Designing a small binder for a Nocardioides NIPSNAP protein

A tyrosine on one of the target's strands sat at the heart of this site, with the last two residues of the starting binder resting against it. The target was a NIPSNAP family protein from Nocardioides, possibly a single domain of it, and the binder was a 70-residue miniprotein. All structures and binding outcomes here came from a model, and none was measured.

Target sequence: MQLRLRTYTLREGREAEFVERWNETLVPLRREVGFEVLGSWFSAATREFVWIVGWPGEGDYDAAEQAYYDSPLRAQVPWDAAEYVEAVDIRAVDDVFTAR

Starting binder: HESLPEFVRRWAEDASTADLLRLRYAVRIARERGELPFSEEDADRIFEILDEAYARKAAQAPGGGNSRFV

The predicted pose of the binder on its target:
Amino acid sequence: MQLRLRTYTLREGREAEFVERWNETLVPLRREVGFEVLGSWFSAATREFVWIVGWPGEGDYDAAEQAYYDSPLRAQVPWDAAEYVEAVDIRAVDDVFTAR
Amino acid sequence: HESLPEFVRRWAEDASTADLLRLRYAVRIARERGELPFSEEDADRIFEILDEAYARKAAQAPGGGNSRFV
């Protein structure tokens, strides 16, 4: 499964609202279009929201994500993550946890 | 002969919101680690440029158009 590790630095004072909206709207939407949401974490010390999303389907992750961003369903999200996020890092990662 | 902040300004005119935020993250982390490949003054100028470009795109985008990173 192709994975992306996403780290968002959240704007001060907007953290809890972002987490609520991400859980309520973005997680269900990602799952509806075929992504897996593997986990999410928050670092209060750095105001970083960290999560891992995977594409288990056929084809390239970037093509699937482009289709997600272009989806009419994505356009219906009633809020803008850009109002909550001041910095973004996204990395391709491999799951190396073999001792599960 | 173009300075690094001037180059960033030209690049930012056509950059996506995601690209602006990704560069902002990279510069901040490099500064925090003492690993900036350019001056502190240039870093300050780059942050101003990125924030201005971000604000301009936020004013132009309908709804969720600015959040192609989530």

That tyrosine was Y8. The binder's tail ran past it, while the binder's second helix lay along the target strand from E86 to I90. Each variant was built on the best design so far, the incumbent, and compared with it.

The first variant changed R to K at position 22 and R to L at 28, both in the second helix. R22 had touched the target's V88 and hydrogen-bonded to its I90 backbone, while R28 had bonded to T9 and formed a salt bridge with E48. The pair was predicted to be strongly deleterious. No reliable pose emerged, perhaps because leucine could not serve those polar partners.

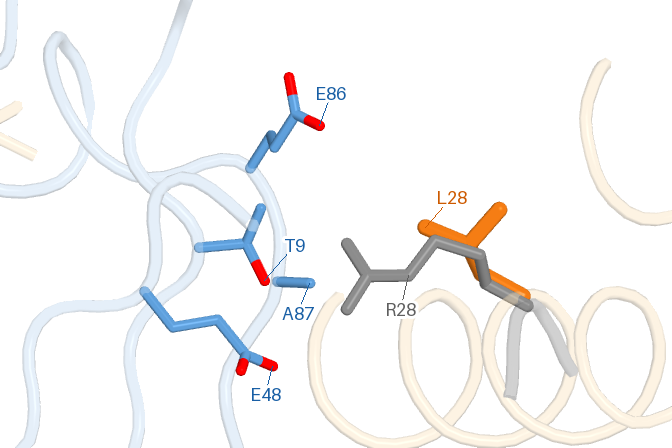
R to L at 28, overlaid on the earlier pose near T9, E48 and E86, with the old side chain gray, the new one orange and target residues blue. Throughout, dashed lines are the polar contacts of just the one model drawn; a bond that most other predictions lack is treated as absent in the text.

Next came L to Y at position 21 and Y to I at 54, in the third helix. L21 had lain against the target's E86, A87 and V88, sharing a backbone hydrogen bond with V88, and Y54 had contacted A82. This variant scored below the incumbent. Its placement was uncertain, though a rigid ring at 21 may have fitted the strand poorly.

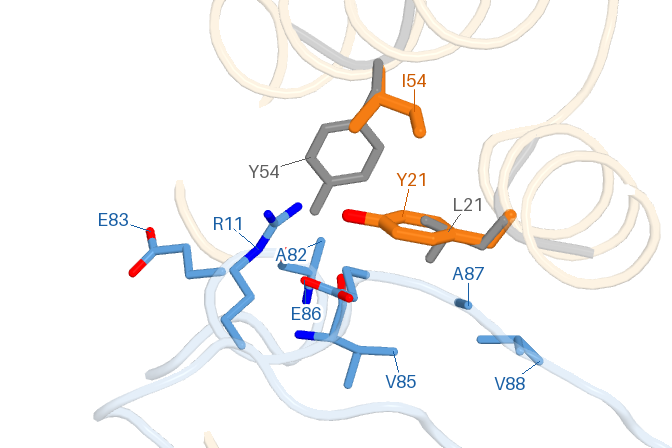
L to Y at 21 and Y to I at 54, overlaid on the earlier pose near the target's R11, A82 and V88.

R to K at position 22 was then paired with V to I at 70, where valine had nestled among the target's Y8, L26 and A81. By the model, this design was more likely to bind, and it became the incumbent. K22 kept V88 but lost the bond to I90, while the binder's I70 reached the target's F18, plausibly filling a hydrophobic pocket more fully. Lysine's presence here also pointed to position 28 as the first variant's problem.

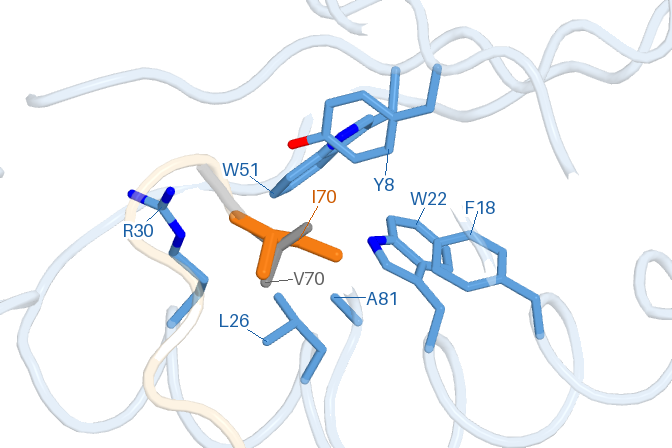
V to I at 70, among the target's Y8, F18, L26 and A81.

The following variant changed L to M at position 21, on the target's strand, and Y to E at 54, where tyrosine now touched the target's R11 and A82. It scored far above the incumbent, and both changes were kept. M21 retained leucine's contacts and added A82 and V85, while E54 formed a salt bridge with R11. A flexible hydrophobic chain and a complementary charge could both have helped, but their effects were not separated.

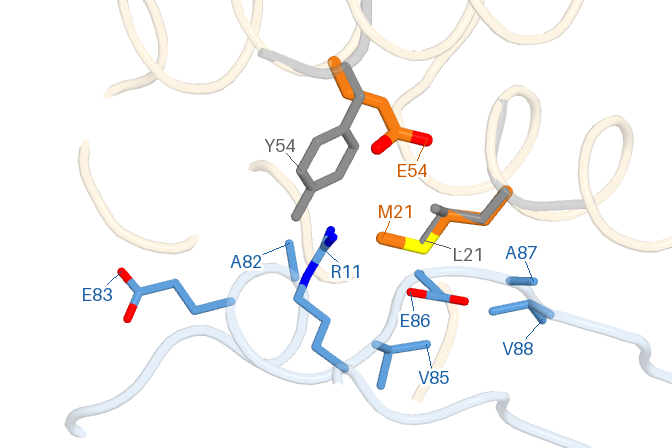
L to M at 21 and Y to E at 54, beside the target's R11, A82, V85 and V88.

M to S at position 21 was tried with R to I at 68. M21 had spanned the target from A82 to V88, and the binder's R68 had held the target's Y69 and paired with its D70. The model judged binding much less likely and found no dependable pose. Lost hydrophobic bulk, lost charge or both could have been responsible.

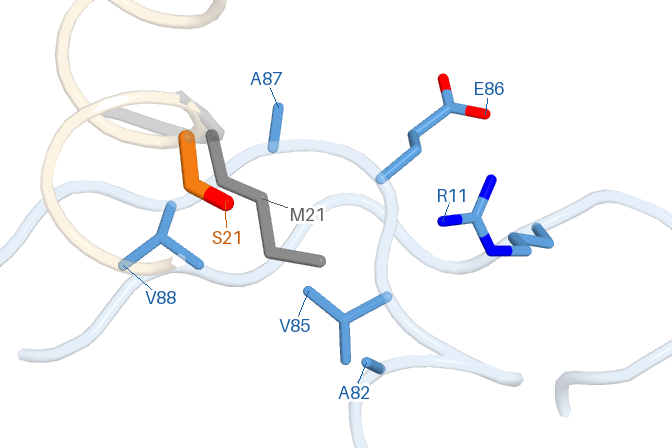
M to S at 21, overlaid on the earlier pose near the target's A82, V85 and V88.

Another variant changed E to G at position 54, the partner of the target's R11, and F to H at 69. The binder's F69 had sat against Y8, A81, V85 and V88, its backbone bonded to R6 and Y8. The predicted effect was severely deleterious. The pose was unresolved, but glycine could make no salt bridge, and histidine probably suited that nonpolar patch less well.

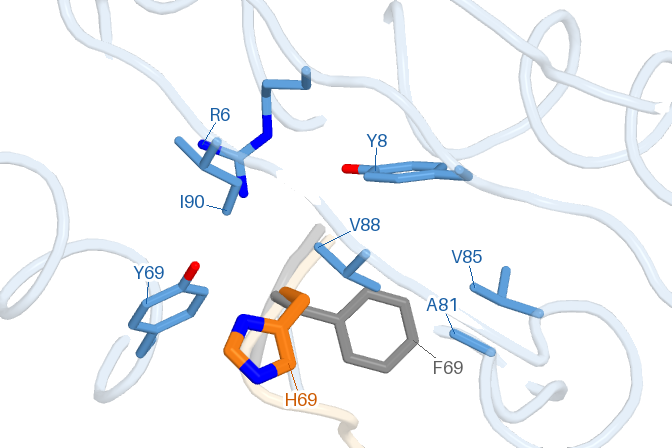
F to H at 69, near the target's Y8, A81, V85 and V88.

In the loop leading to the tail, A to T at position 61 accompanied G to N at 64. A61 had made no lasting contact, and G64 had only grazed the target's D80. The pair was predicted to be beneficial and was carried forward. T61 still made no steady contact, but N64 lay against D80 and hydrogen-bonded to the backbone of R74 and V77, perhaps steadying the loop. The binder's R28 also switched its salt bridge from E48 to E86.

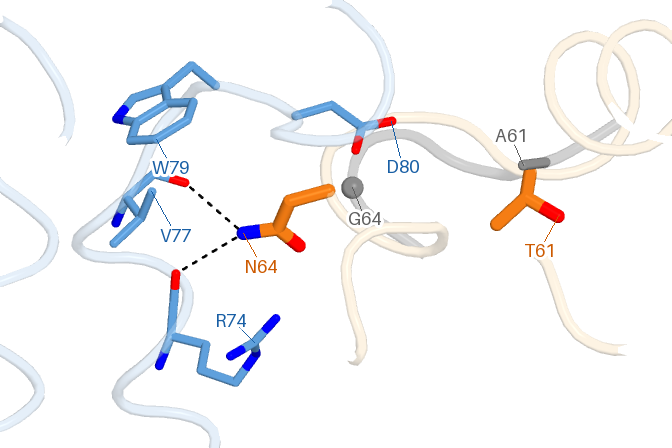
G to N at 64 and A to T at 61, with the target's R74, V77 and D80.

R to M at position 68 and I to N at 70 followed. The arginine had engaged the target's Y69 and D70, and the isoleucine had occupied the pocket of Y8, F18, L26 and A81. This design scored far below the incumbent. M68 still touched the target's Y69 but lost the salt bridge, and N70 bonded to Y8 but no longer reached F18. One new hydrogen bond may have been poor payment for placing an amide among hydrophobic residues.

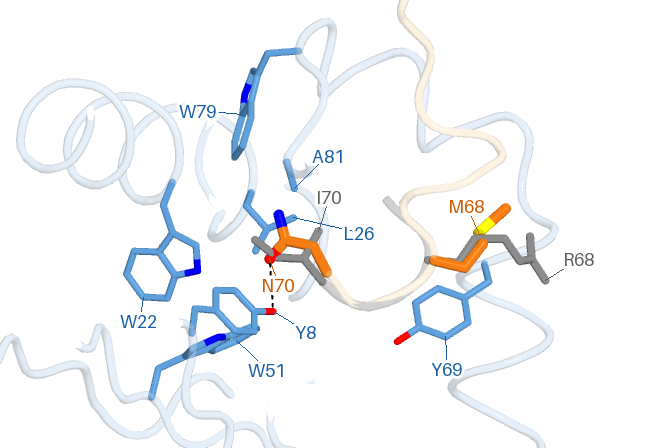
I to N at 70 and R to M at 68, with the target's Y8, L26, Y69 and A81.

Two charge-preserving changes came next, E to D at position 54 and R to K at 68, at residues paired with the target's R11 and D70, respectively. The variant was less likely to bind, by the model. D54 lost R11, while K68 kept its salt bridge but not the bond to the target's Y69 backbone. Reach and geometry therefore seemed to matter alongside charge.

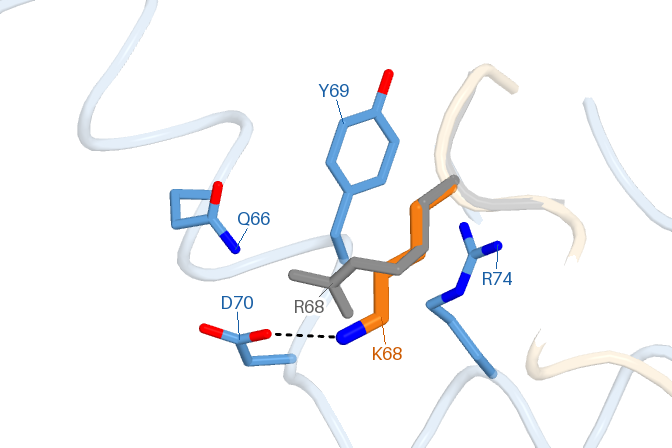
R to K at 68, beside the target's Y69 and D70.

M to I at position 21 and F to S at 69 altered residues that had both touched the target's A82, V85 and V88. The result scored well below the incumbent. No pose could be trusted, though serine would presumably have left much of that patch uncovered.

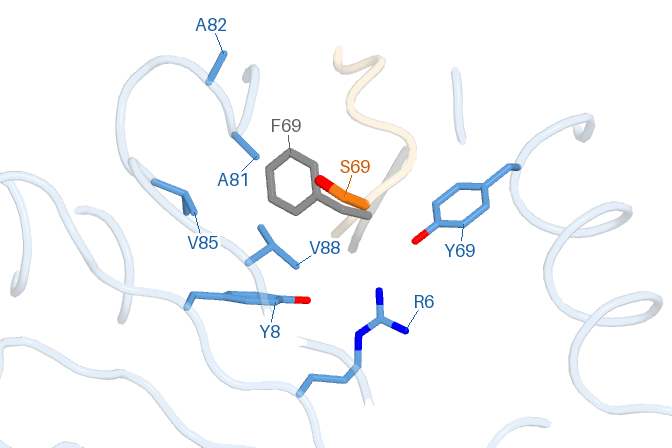
F to S at 69, near the target's Y8, A82, V85 and V88.

The same positions, with the same contacts, then took M to V at 21 and F to W at 69. Binding became far less likely, by the model, and the binder had no settled placement. Both residues remained hydrophobic, so shape may have been the issue, with valine too short or tryptophan too bulky.

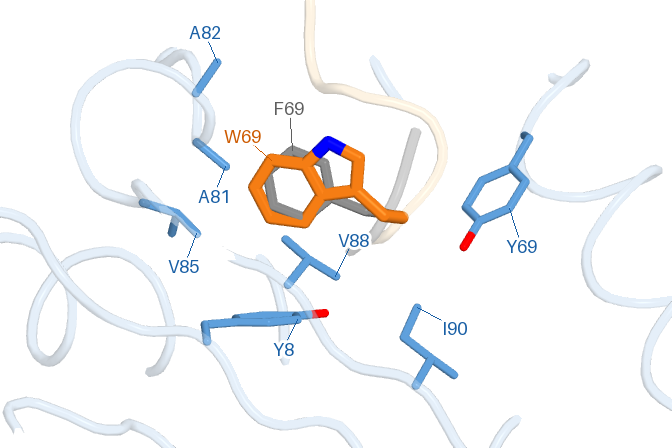
F to W at 69, near the target's Y8, A81, V85 and V88.

Y to F at position 25 was combined with N to L at 64. Y25 had covered the target's A87, V88 and D89, and N64 had gripped the stretch from R74 to D80. The pair was predicted to be neutral, and the incumbent stayed. F25 kept those contacts and added T7, while L64 rested on R74 and V77. The tyrosine hydroxyl appeared dispensable, and packing at 64 may have substituted for the amide's bonds.

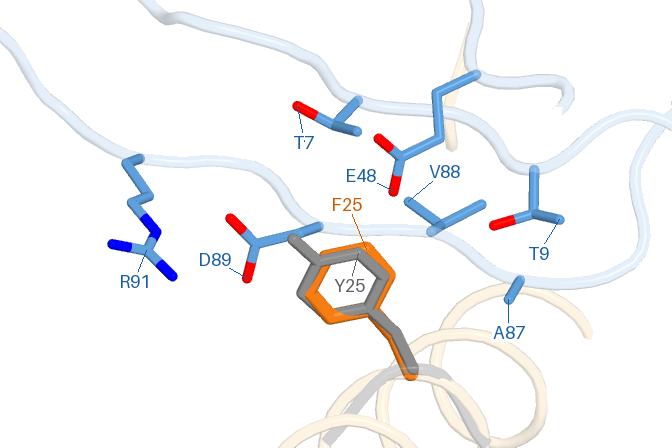
Y to F at 25, with the target's T7, A87, V88 and D89.

A further variant changed K to Y at position 22, which had touched the target's V88, and G to H at 63, which had brushed D80. It was predicted to be highly deleterious. Y22 added contact with I90, H63 remained marginal, and the binder's N64 lost its bond to V77. These small shifts did not explain so large a drop.

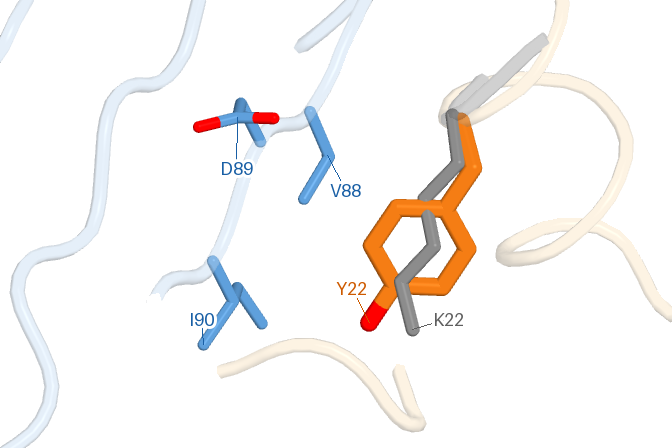
K to Y at 22, beside the target's V88, D89 and I90.

E to Y at position 54 came with N to D at 66. E54 had paired with the target's R11, and N66 had skimmed D80 and A82. The design scored far below the incumbent and lacked a credible pose. Restoring tyrosine gave up the charge pair, and aspartate may have been repelled by D80.

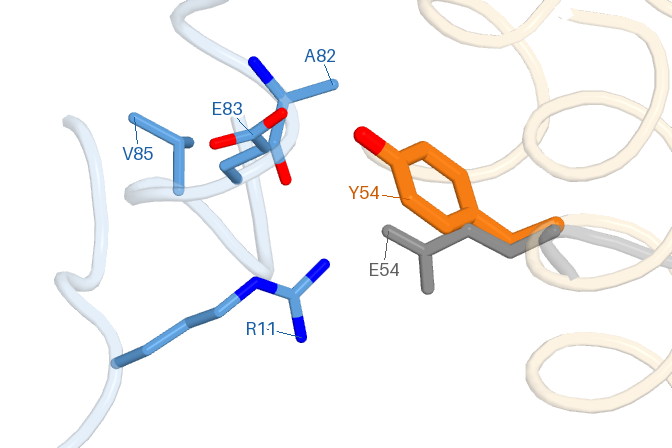
E to Y at 54, overlaid on the earlier pose near the target's R11 and A82.

N to M at position 64 and F to Q at 69 replaced the residues bonded to the target's R74 and V77 and lying against its Y8, respectively. The model rated this variant much less likely to bind. Its pose was uncertain, but since leucine had been tolerated at 64, losing the phenyl ring was the likelier cause.

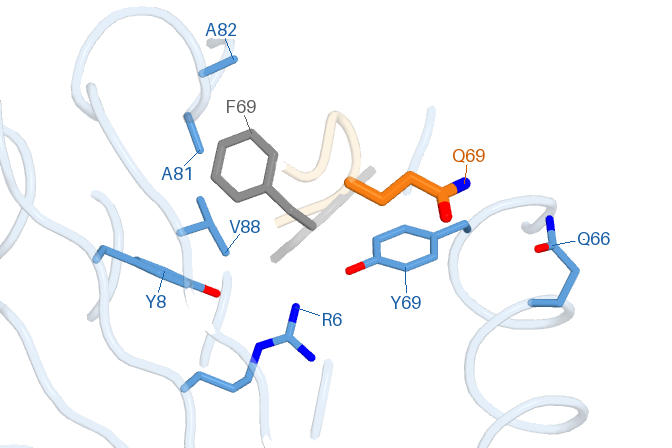
F to Q at 69, near the target's Y8, A81 and V88.

In the second helix, T to Y at position 17 was paired with R to K at 24. T17 had scarcely met the target's A82, while R24 had bonded to the E86 backbone and touched A87. The prediction was strongly deleterious. Y17 bonded to R11 and covered A82, K24 lost A87, and the binder's M21 lost A82. Tyrosine may have crowded the methionine, though neither change was tested alone.

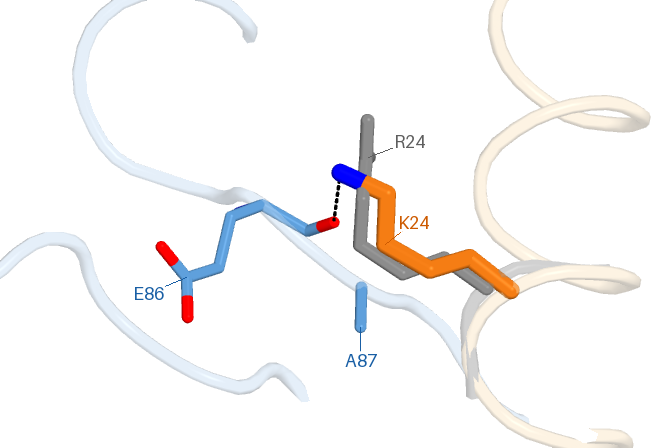
R to K at 24, beside the target's E86 and A87.

The best design overall carried M21, K22, E54, T61, N64 and I70. It scored far above the start, with a confidently modelled interface.

Final binder: HESLPEFVRRWAEDASTADLMKLRYAVRIARERGELPFSEEDADRIFEILDEAEARKAAQTPGNGNSRFI

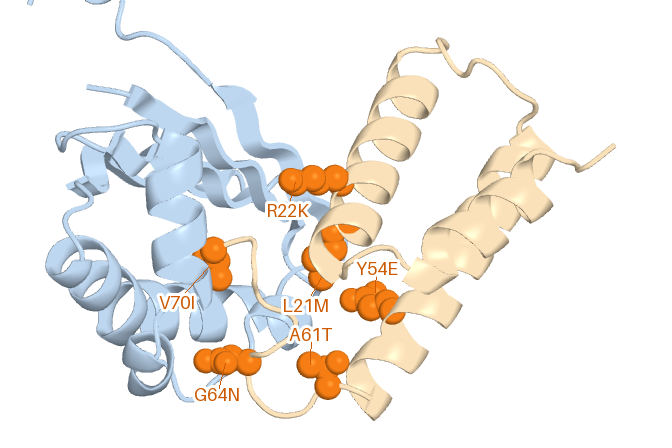
The final complex, with the target pale blue, the binder pale orange and side chains that differ from the start as orange spheres.

For this target, the predictions favored hydrophobic side chains of well-matched shape: methionine at binder position 21 along the strand, phenylalanine at 69 against the target's Y8, and isoleucine at 70 reaching its F18. Around them, they favored glutamate at 54 for the target's R11, arginine at 68 for its Y69 and D70, and arginines at 24 and 28 near its E86. Position 25 accepted either tyrosine or phenylalanine, and 64 either asparagine or leucine. Because changes came in pairs, each preference remained an inference. The predictions argued against polar residues at 21, 69 or 70, an oversized ring at 69, shortened or neutralized charge partners, and added bulk at 17, 22 or 63.